# Changing a minibinder against a helix-turn-helix regulator

The target is a helix-turn-helix transcriptional regulator from Micrococcaceae.

Target sequence: MLQPTDMDWTDPECPVARAADLLGDKWILLIIRDSLDGKRRFSEFEKSLGVAKNILSDRLRLLVDRGVLTRMPNDRGTRSEYQLTRAGLDLFTLVLSLRQWGERNAFGTDERHSILVEPATGDPVPQLRPLDQDGNELGPQETLLIRVSHHPEP

Starting binder sequence: PPASPAAAERIYRAIARAIRREFGGSSDPELIDYVLSQVRLEIDHYASRLPADRLLRFIADFALVFPVPDPDDDEELDAFVEAVRRE

Predicted starting complex, target first:
């Protein structure tokens, strides 16, 4: 579990705001993408992102401090690697949602882009859709935000 | 057992001397100062989690990404670790 006890939360009762405080940086999101793609060494992230070493080092440290990555020995014990924690692996669906939004909204009709497929079929991973118990898609009009109330006891 | 604070300080000083000796003539002095500041932060973070011999190599692997063109070369790391141990 993440241990962000020293964070100054933008909106402490909102999970979206907490996630944004932890993850809302271009380089952090792209490092998570690359880690899900199997990159583990500093040099692999550097080659993929083309970012200055000091920026990359700072972002990797933030991800370790925030419990998304851990720096640990490889299987042979000869070198160290950045690996996703359980909390980091949970971010697969966030990255997938970002991919699918980008596919729909950030490419022109004839622009080529990478695809994510199910290996067994070769088919693109299906669109993420929240569903109700009858199988109908839930959009913003079918949901309600309930806020935490602060009541001192009488 | 985790590295003692005294062992961690000796490791920092040994790494700092090795970095200056091995890379000080070929690297920008500002890069060297940056690397050493980052090494200090890494030692502060990991010293309570690793025994001293494991800490030395773990921090050396981190530090090497900055001054060398191929930090994944195992001979580069082994040579650097040996240079640190001589300090």
């Amino acid at each position: 579990m993440l241990q962000p006890t020293d964070m100054d939360w933008t909106d402490p009762e909102c999970p979206v705001a907490r996630a944004a405080d932890l993850l809302g940086d271009k380089w952090i999101l792209l490092i998570i993408r690359d880690s899900l793609d199997g990159k583990r060494r500093f040099s692999e992230f550097e080659k993929s992102l083309g970012v200055a070493k000091n920026i990359l080092s700072d972002r990797l440290r933030l991800l370790v401090d925030r419990g998304v990555l851990t720096r640990m020995p490889n299987d042979r014990g000869t070198r160290s690697e950045y690996q996703l924690t359980r909390a980091g692996l949970d971010l697969f669906t966030l990255v997938l949602s970002l991919r699918q939004w980008g596919e729909r909204n950030a490419f022109g009709t004839d622009e080529r882009h990478s695809i994510l497929v199910e290996p067994a079929t070769g088919d693109p991973v299906p669109q993420l859709r929240p569903l109700d118990q009858d199988g109908n898609e839930l959009g913003p009009q079918e949901t309600l935000l309930i806020r935490v109330s602060h009541h001192p006891e009488p | 057992p985790p590295a003692s604070p005294a062992a961690a300080e000796r490791i920092y000083r040994a790494i700092a001397r090795a970095i200056r000796r091995e890379f000080g003539g070929s690297s920008d002095p500002e890069l060297i100062d940056y690397v050493l500041s980052q090494v200090r932060l890494e030692i502060d973070h990991y010293a309570s989690r690793l025994p001293a011999d494991r800490l030395l190599r773990f921090i050396a692997d981190f530090a090497l990404v900055f001054p060398v063109p191929d930090p994944d070369d195992d001979e580069e790391l082994d040579a650097f670790v040996e240079a640190v141990r001589r300090e």

Every structure and binding outcome here comes from computed predictions, not from measurement.

## Tyr46Phe and Leu77Phe

Q: Are Tyr46Phe and Leu77Phe together good or bad for predicted binding?

A: Very bad. In the starting design, our template, binder Tyr46 rests against target Arg71 and binder Leu77 against target Arg79. Removing a hydroxyl from one and enlarging the other leaves no reliable bound structure, and either change could be responsible.

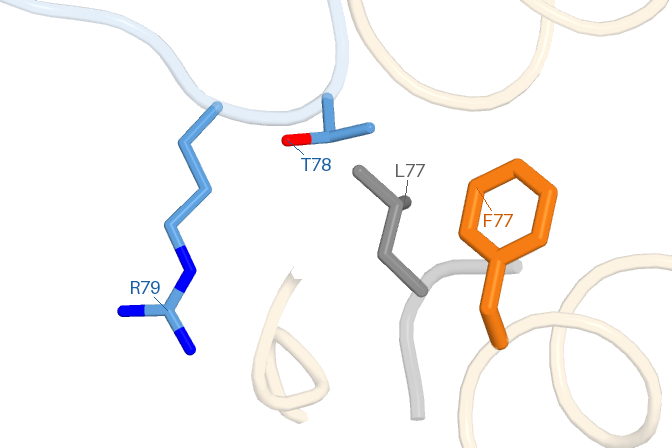
Leu77Phe beside target Thr78 and Arg79, with the old side chain gray, the new one orange and target residues blue. Dashes in these pictures mark polar contacts in a single prediction; the text follows the consensus of the predictions, so the two can differ.

## Leu31Tyr

Q: Should I prioritize Leu31Tyr when choosing which binders to make?

A: Yes, predicted binding rises. Neither side chain at this helix 2 position keeps steady contact with the target, although the backbone of binder Gln38 gains a hydrogen bond to target Arg61. The benefit may be indirect. This variant becomes the template.

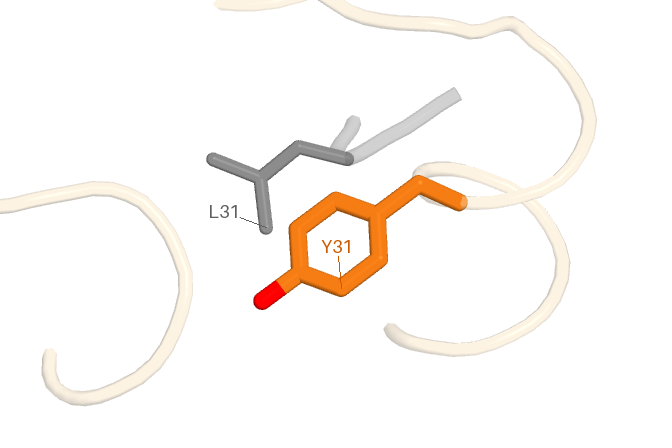
Leu31Tyr, with no target residue near enough to draw.

## His45Arg and Val65Asp

Q: True or false: a variant with His45Arg and Val65Asp binds about as well as the template?

A: False; it is predicted to bind far worse. Binder His45 lies against target Val64, while binder Val65 meets target Phe42 and hydrogen-bonds through its backbone to target Lys53. With both new charges present, the binder cannot be placed with confidence, and this step cannot separate their effects.

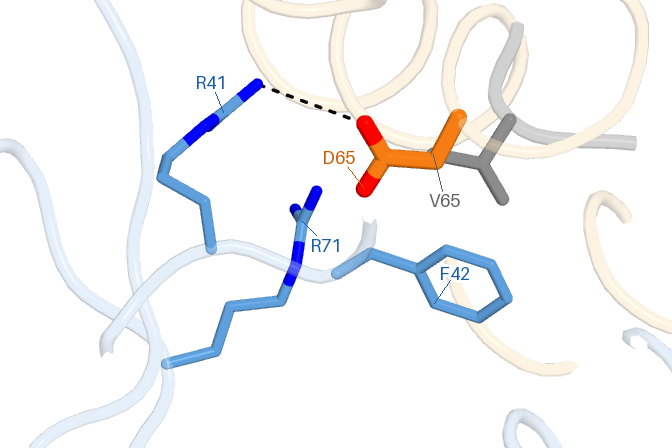
Val65Asp with target Arg41, Phe42 and Arg71.

## Leu64Phe and Phe66Leu

Q: Do Leu64Phe and Phe66Leu help or hurt?

A: Together they help predicted binding. On helix 3, binder position 66 trades contact with target Ser57 for target Phe42, a natural nonpolar partner for leucine. The new Phe64 only grazes target Arg79.

Elsewhere, binder Tyr34 gains contact with target Asp58, binder His45 leaves target Val64, and binder Asp72 loses its backbone hydrogen bond to target Arg79. Neither change can take sole credit, and both enter the template.

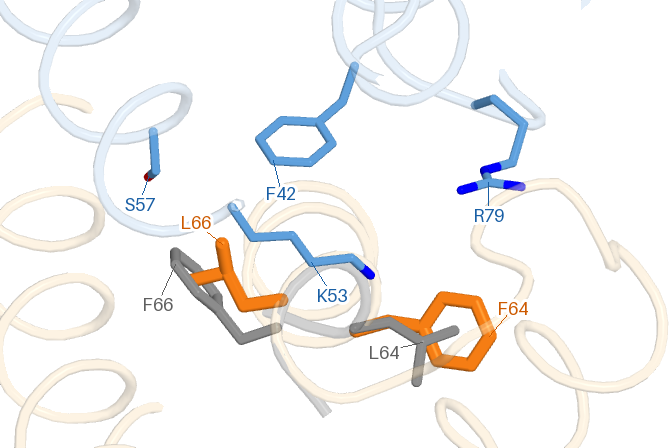
Phe66Leu and Leu64Phe with target Phe42, Lys53, Ser57 and Arg79.

## Tyr31His, Glu42Trp, Tyr46Asp and Val68Trp

Q: Is a binder with Tyr31His, Glu42Trp, Tyr46Asp and Val68Trp worth prioritizing?

A: No, predicted binding falls sharply, and no dependable complex emerges. In the template, binder Glu42 forms salt bridges with target Arg61 and Arg71, which tryptophan cannot do. Binder Tyr46 hydrogen-bonds to the target's Arg71 backbone, the backbone of binder Val68 bonds to target Lys53, and binder Tyr31 brushes target Lys53 and Asn54. Losing the acid is one plausible cause among several.

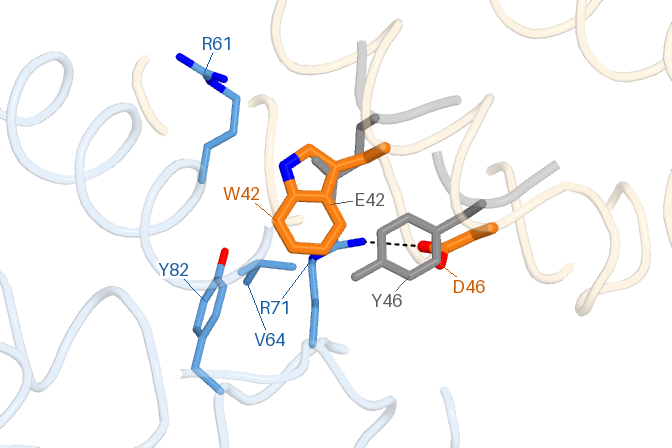
Glu42Trp and Tyr46Asp with target Arg61, Val64, Arg71 and Tyr82.

## Leu41Arg

Q: The Leu41Arg variant and the template bind about equally: true or false?

A: False; the variant's predicted binding is weaker. Leucine and arginine at this helix 2 position both lie against target Arg61. The contact survives, but a positive charge probably suits that neighbor less well than a nonpolar side chain does.

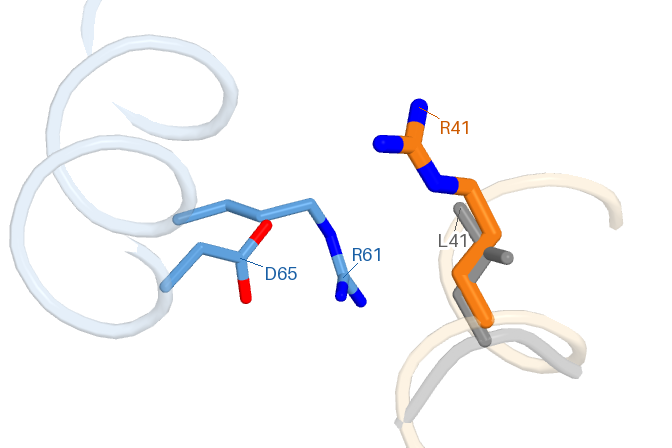
Leu41Arg with target Arg61 and Asp65.

## Glu42Asp and Asp61Val

Q: Is pairing Glu42Asp with Asp61Val good or bad for binding?

A: Very bad, by prediction, with no trustworthy placement on the target. Binder Asp61, on helix 3, forms a salt bridge with target Arg79 and hydrogen-bonds to target Ser80, roles that valine's side chain cannot fill. Meanwhile, the binder acid that reaches target Arg61 and Arg71 gets shorter. Either could be costly.

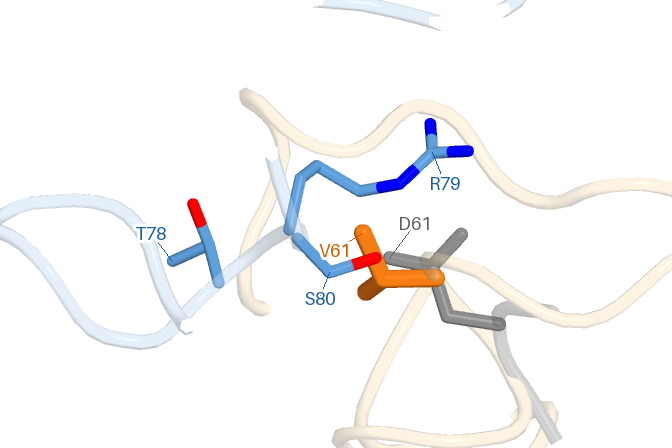
Asp61Val, laid onto the template's pose, with target Thr78, Arg79 and Ser80.

## Tyr31Phe

Q: Should Tyr31Phe go high on my list?

A: No, predicted binding drops steeply. Binder Tyr31 only skims target Lys53 and Asn54, and phenylalanine makes no lasting contact. The hydroxyl is the sole chemical difference, so it seems to matter, but these faint contacts do not explain so large a loss.

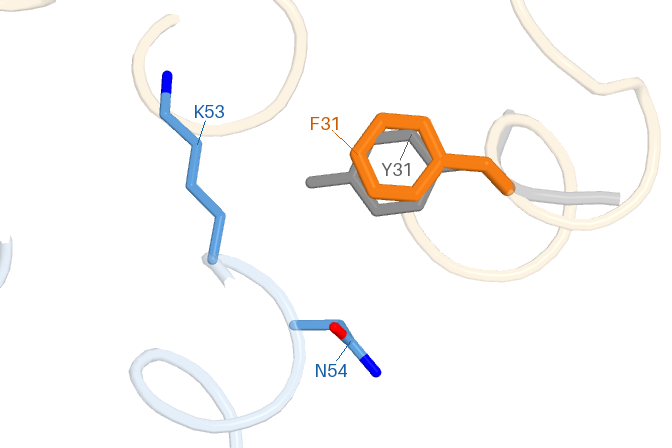
Tyr31Phe with target Lys53 and Asn54.

## Leu77Glu

Q: True or false: Leu77Glu leaves binding about where it is?

A: False; the variant is predicted to bind much worse. Binder Leu77, on helix 4, rests against target Arg79. Glutamate might seem a good partner for arginine, yet the bound arrangement becomes uncertain. Leucine's particular shape and nonpolar surface may be what this spot needs.

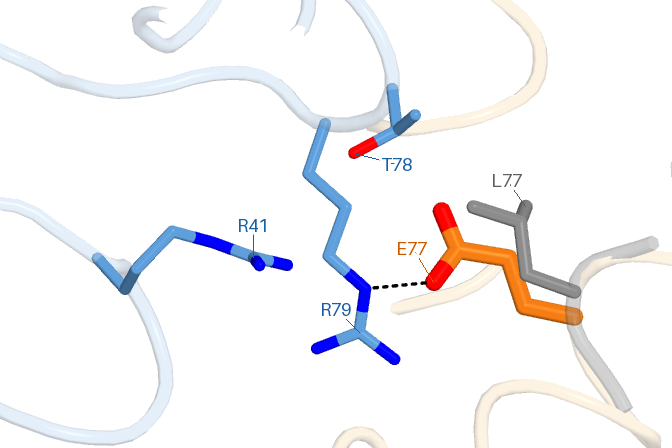
Leu77Glu with target Arg41, Thr78 and Arg79.

## Glu42Asp

Q: Is Glu42Asp on its own good or bad?

A: Very bad for predicted binding. Binder Glu42 pairs with target Arg61 and Arg71, whereas aspartate keeps only the salt bridge to Arg71. The charge is the same, so the extra carbon probably lets glutamate span the arginines. This change could account for the earlier loss with Asp61Val, leaving valine's own effect unknown.

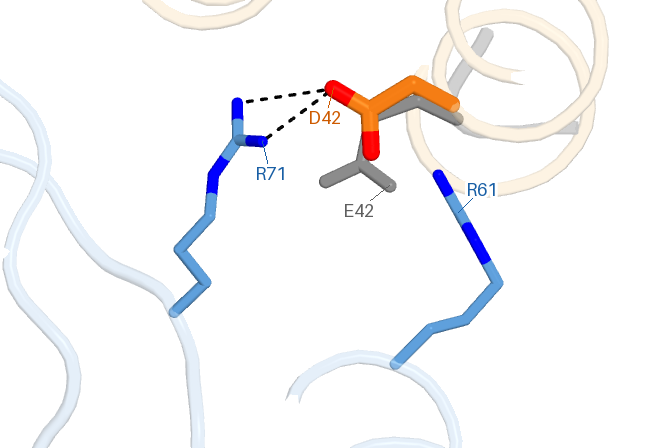
Glu42Asp with target Arg61 and Arg71.

## Tyr34Leu and Phe64His

Q: Should I favor a binder carrying Tyr34Leu and Phe64His?

A: No, its predicted binding is far weaker, and its position on the target is unresolved. Binder Tyr34, on helix 2, lies against target Asn54 and Asp58, hydrogen-bonding to the backbone of the former and to the latter. Leucine has neither ring nor hydroxyl. Binder Phe64 hardly reaches target Arg79, so losing tyrosine is the likelier cause, though this step does not isolate it.

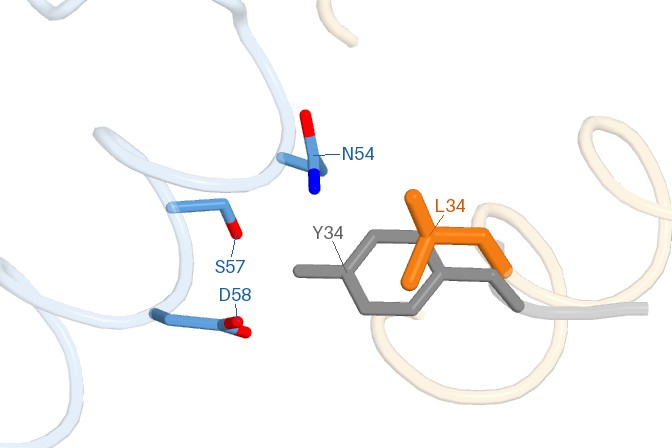
Tyr34Leu, laid onto the template's pose, with target Asn54, Ser57 and Asp58.

## Leu41Glu

Q: Leu41Glu binds about as well as the template: true or false?

A: False; it is expected to bind far worse. Binder Glu41 forms a salt bridge with target Arg61 in place of leucine's packing. Since arginine also does poorly here, the position seems to prefer an uncharged surface. A new salt bridge need not repay what it replaces.

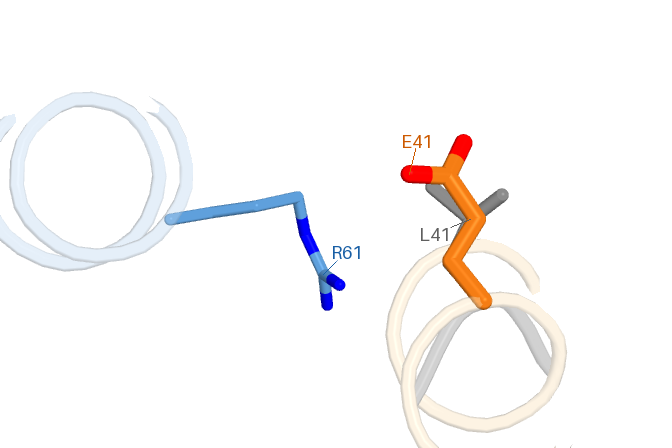
Leu41Glu with target Arg61.

## Pro67Met

Q: What does Pro67Met do for binding, good or bad?

A: Good, with a large predicted gain. Neither residue at this helix 3 position holds steady contact with the target, but binder Glu42 now also packs against target Arg61. Replacing proline frees the backbone and may let nearby residues settle better, although the contacts do not establish this. Met67 joins the template.

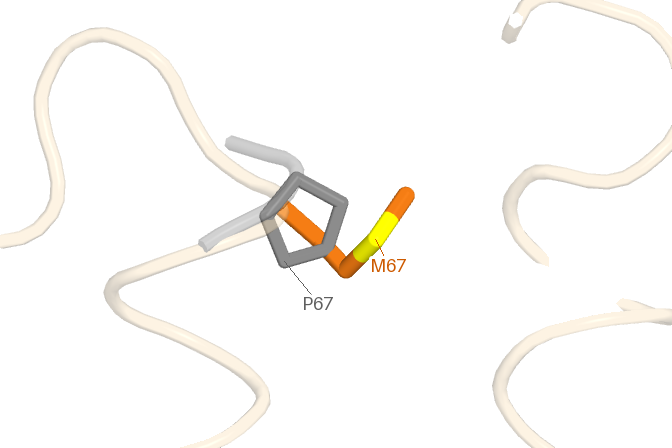
Pro67Met, with no target residue close enough to show.

## Tyr34Phe, Leu41Val, Phe58Met and Ile59Pro

Q: Should I prioritize the combination of Tyr34Phe, Leu41Val, Phe58Met and Ile59Pro?

A: No, predicted binding falls a long way. Binder Phe34 keeps contact with target Asn54 but loses tyrosine's hydrogen bonds, and the shorter Val41 scarcely reaches target Arg61. Binder Met58 retains target Pro73 and Ser80 and adds Arg79, but gives up Arg71 and Met72. Binder Pro59 loses a faint contact with target Arg71 and may distort helix 3.

Binder Gln38 and Glu42 also loosen their hold on target Arg61. With so many losses, no single change can be blamed.

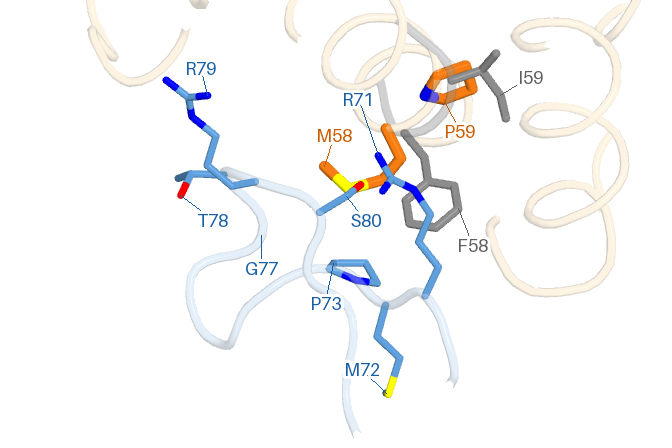
Phe58Met and Ile59Pro with target Arg71, Met72, Pro73, Arg79 and Ser80.

## Asp61Glu and Val65Phe

Q: True or false: Asp61Glu with Val65Phe roughly matches the template?

A: False; predicted binding is far poorer, with no convincing bound model. Binder Asp61 engages target Arg79 and the Ser80 backbone, while binder Val65 sits against target Phe42. Both replacements are larger, so crowding is possible at either site.

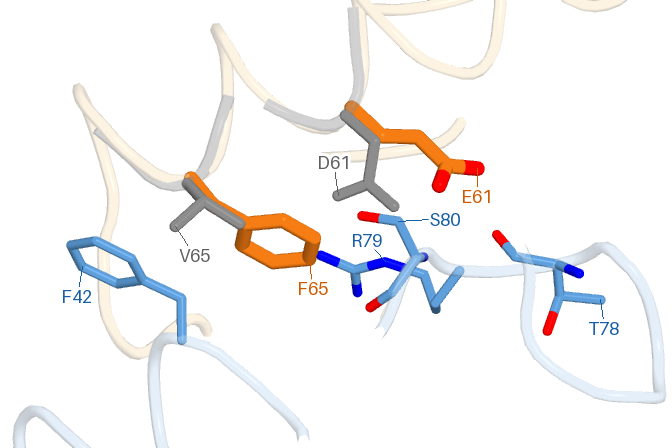
Asp61Glu and Val65Phe, laid onto the template's pose, with target Phe42, Thr78, Arg79 and Ser80.

## Ala16Ser, Tyr46Ser, Leu50Phe and Val65Asp

Q: Are Ala16Ser, Tyr46Ser, Leu50Phe and Val65Asp good or bad as a set?

A: Good; predicted binding improves. Binder Asp65 keeps valine's contacts with target Phe42 and Lys53 and adds a salt bridge to target Arg79. In a binder loop, Phe50 reaches target Pro73, a suitable surface for an aromatic ring. Binder Ser46 gives up tyrosine's light contacts with target Val64 and Arg71, and position 16 stays off the interface.

Binder Arg49 gains a hydrogen bond to the target's Arg71 backbone, and binder Asp61 regains one to target Ser80. Binder His45 returns to target Val64, while binder Glu42 loses its added packing against target Arg61.

All four changes enter the template, with the credit shared. Val65Asp is evidently tolerated here, so its earlier poor showing may reflect His45Arg or the different surroundings.

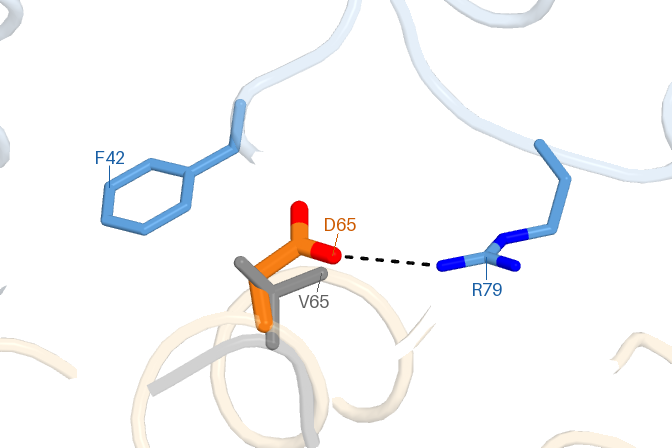
Val65Asp with target Phe42 and Arg79.

## Leu41Tyr

Q: Is there reason to prioritize Leu41Tyr?

A: No particular reason; predicted binding is about the same. Binder Tyr41 still lies against target Arg61 and adds packing and a hydrogen bond to target Asp65. However, target Arg61 loses its salt bridge with binder Glu42 and its bond to the binder's Gln38 backbone, and binder His45 leaves target Val64. Gains and losses appear to cancel, and the template keeps leucine.

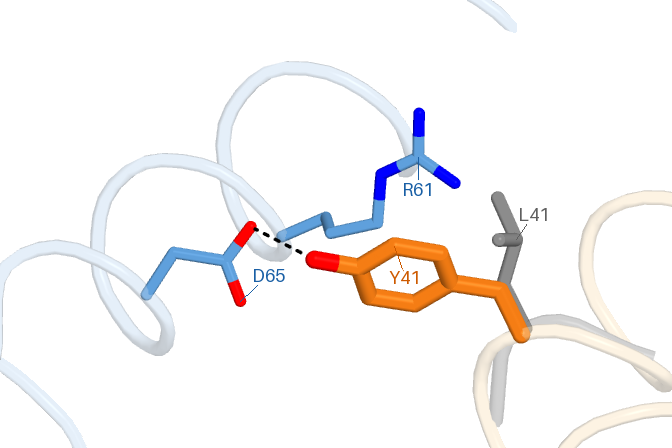
Leu41Tyr with target Arg61 and Asp65.

## Leu41Gln and Leu66Val

Q: A variant with Leu41Gln and Leu66Val binds about as well as the template: true or false?

A: False; it is predicted to bind worse. Binder Gln41 still meets target Arg61, and binder Val66 touches target Ser57 as well as Phe42, but binder Phe58 loses contact with target Ser80. A more polar residue at 41 or a smaller one at 66 could explain the decline.

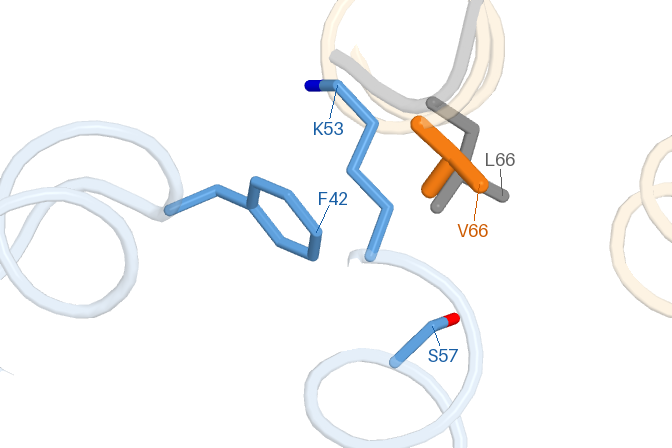
Leu66Val with target Phe42, Lys53 and Ser57.

## The best design and what the target favors

The best design carries Ala16Ser, Leu31Tyr, Tyr46Ser, Leu50Phe, Leu64Phe, Val65Asp, Phe66Leu and Pro67Met. It is predicted to bind far better than the start, with a confidently modelled interface.

Final binder sequence: PPASPAAAERIYRAISRAIRREFGGSSDPEYIDYVLSQVRLEIDHSASRFPADRLLRFIADFAFDLMVPDPDDDEELDAFVEAVRRE

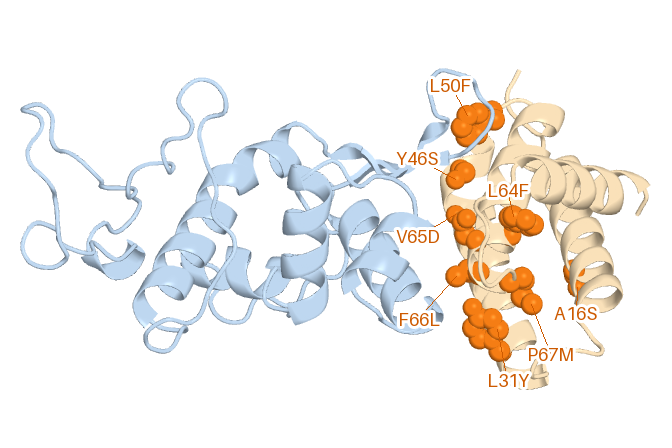
The whole final complex, with the target pale blue, the binder pale orange and side chains that differ from the start as orange spheres.

The predictions favor well-placed acids against this positively charged surface. Binder Glu42 spans target Arg61 and Arg71, and needs its full length. Binder Asp61, Asp65 and Asp74 pair with target Arg79, while binder Asp70 and Asp72 engage target Lys47, with Asp72 also reaching target Arg41.

Among these charges, the favored design keeps nonpolar and aromatic contacts: binder Leu41 against target Arg61, Leu77 against target Arg79, Leu66 against target Phe42, and Phe58 along the target strands from Arg71 to Pro73 and at Ser80. Binder Tyr34 supplies a ring and hydrogen bonds at target Asn54 and Asp58. Several of these preferences rest on combined changes or on modelled contacts alone.

At the margins, the predictions favor binder Tyr31 and Met67, despite little or no direct contact. They argue against shortening Glu42, removing the hydroxyl of Tyr31, putting arginine or glutamate at 41, or replacing Leu77 with glutamate simply because a target arginine is near.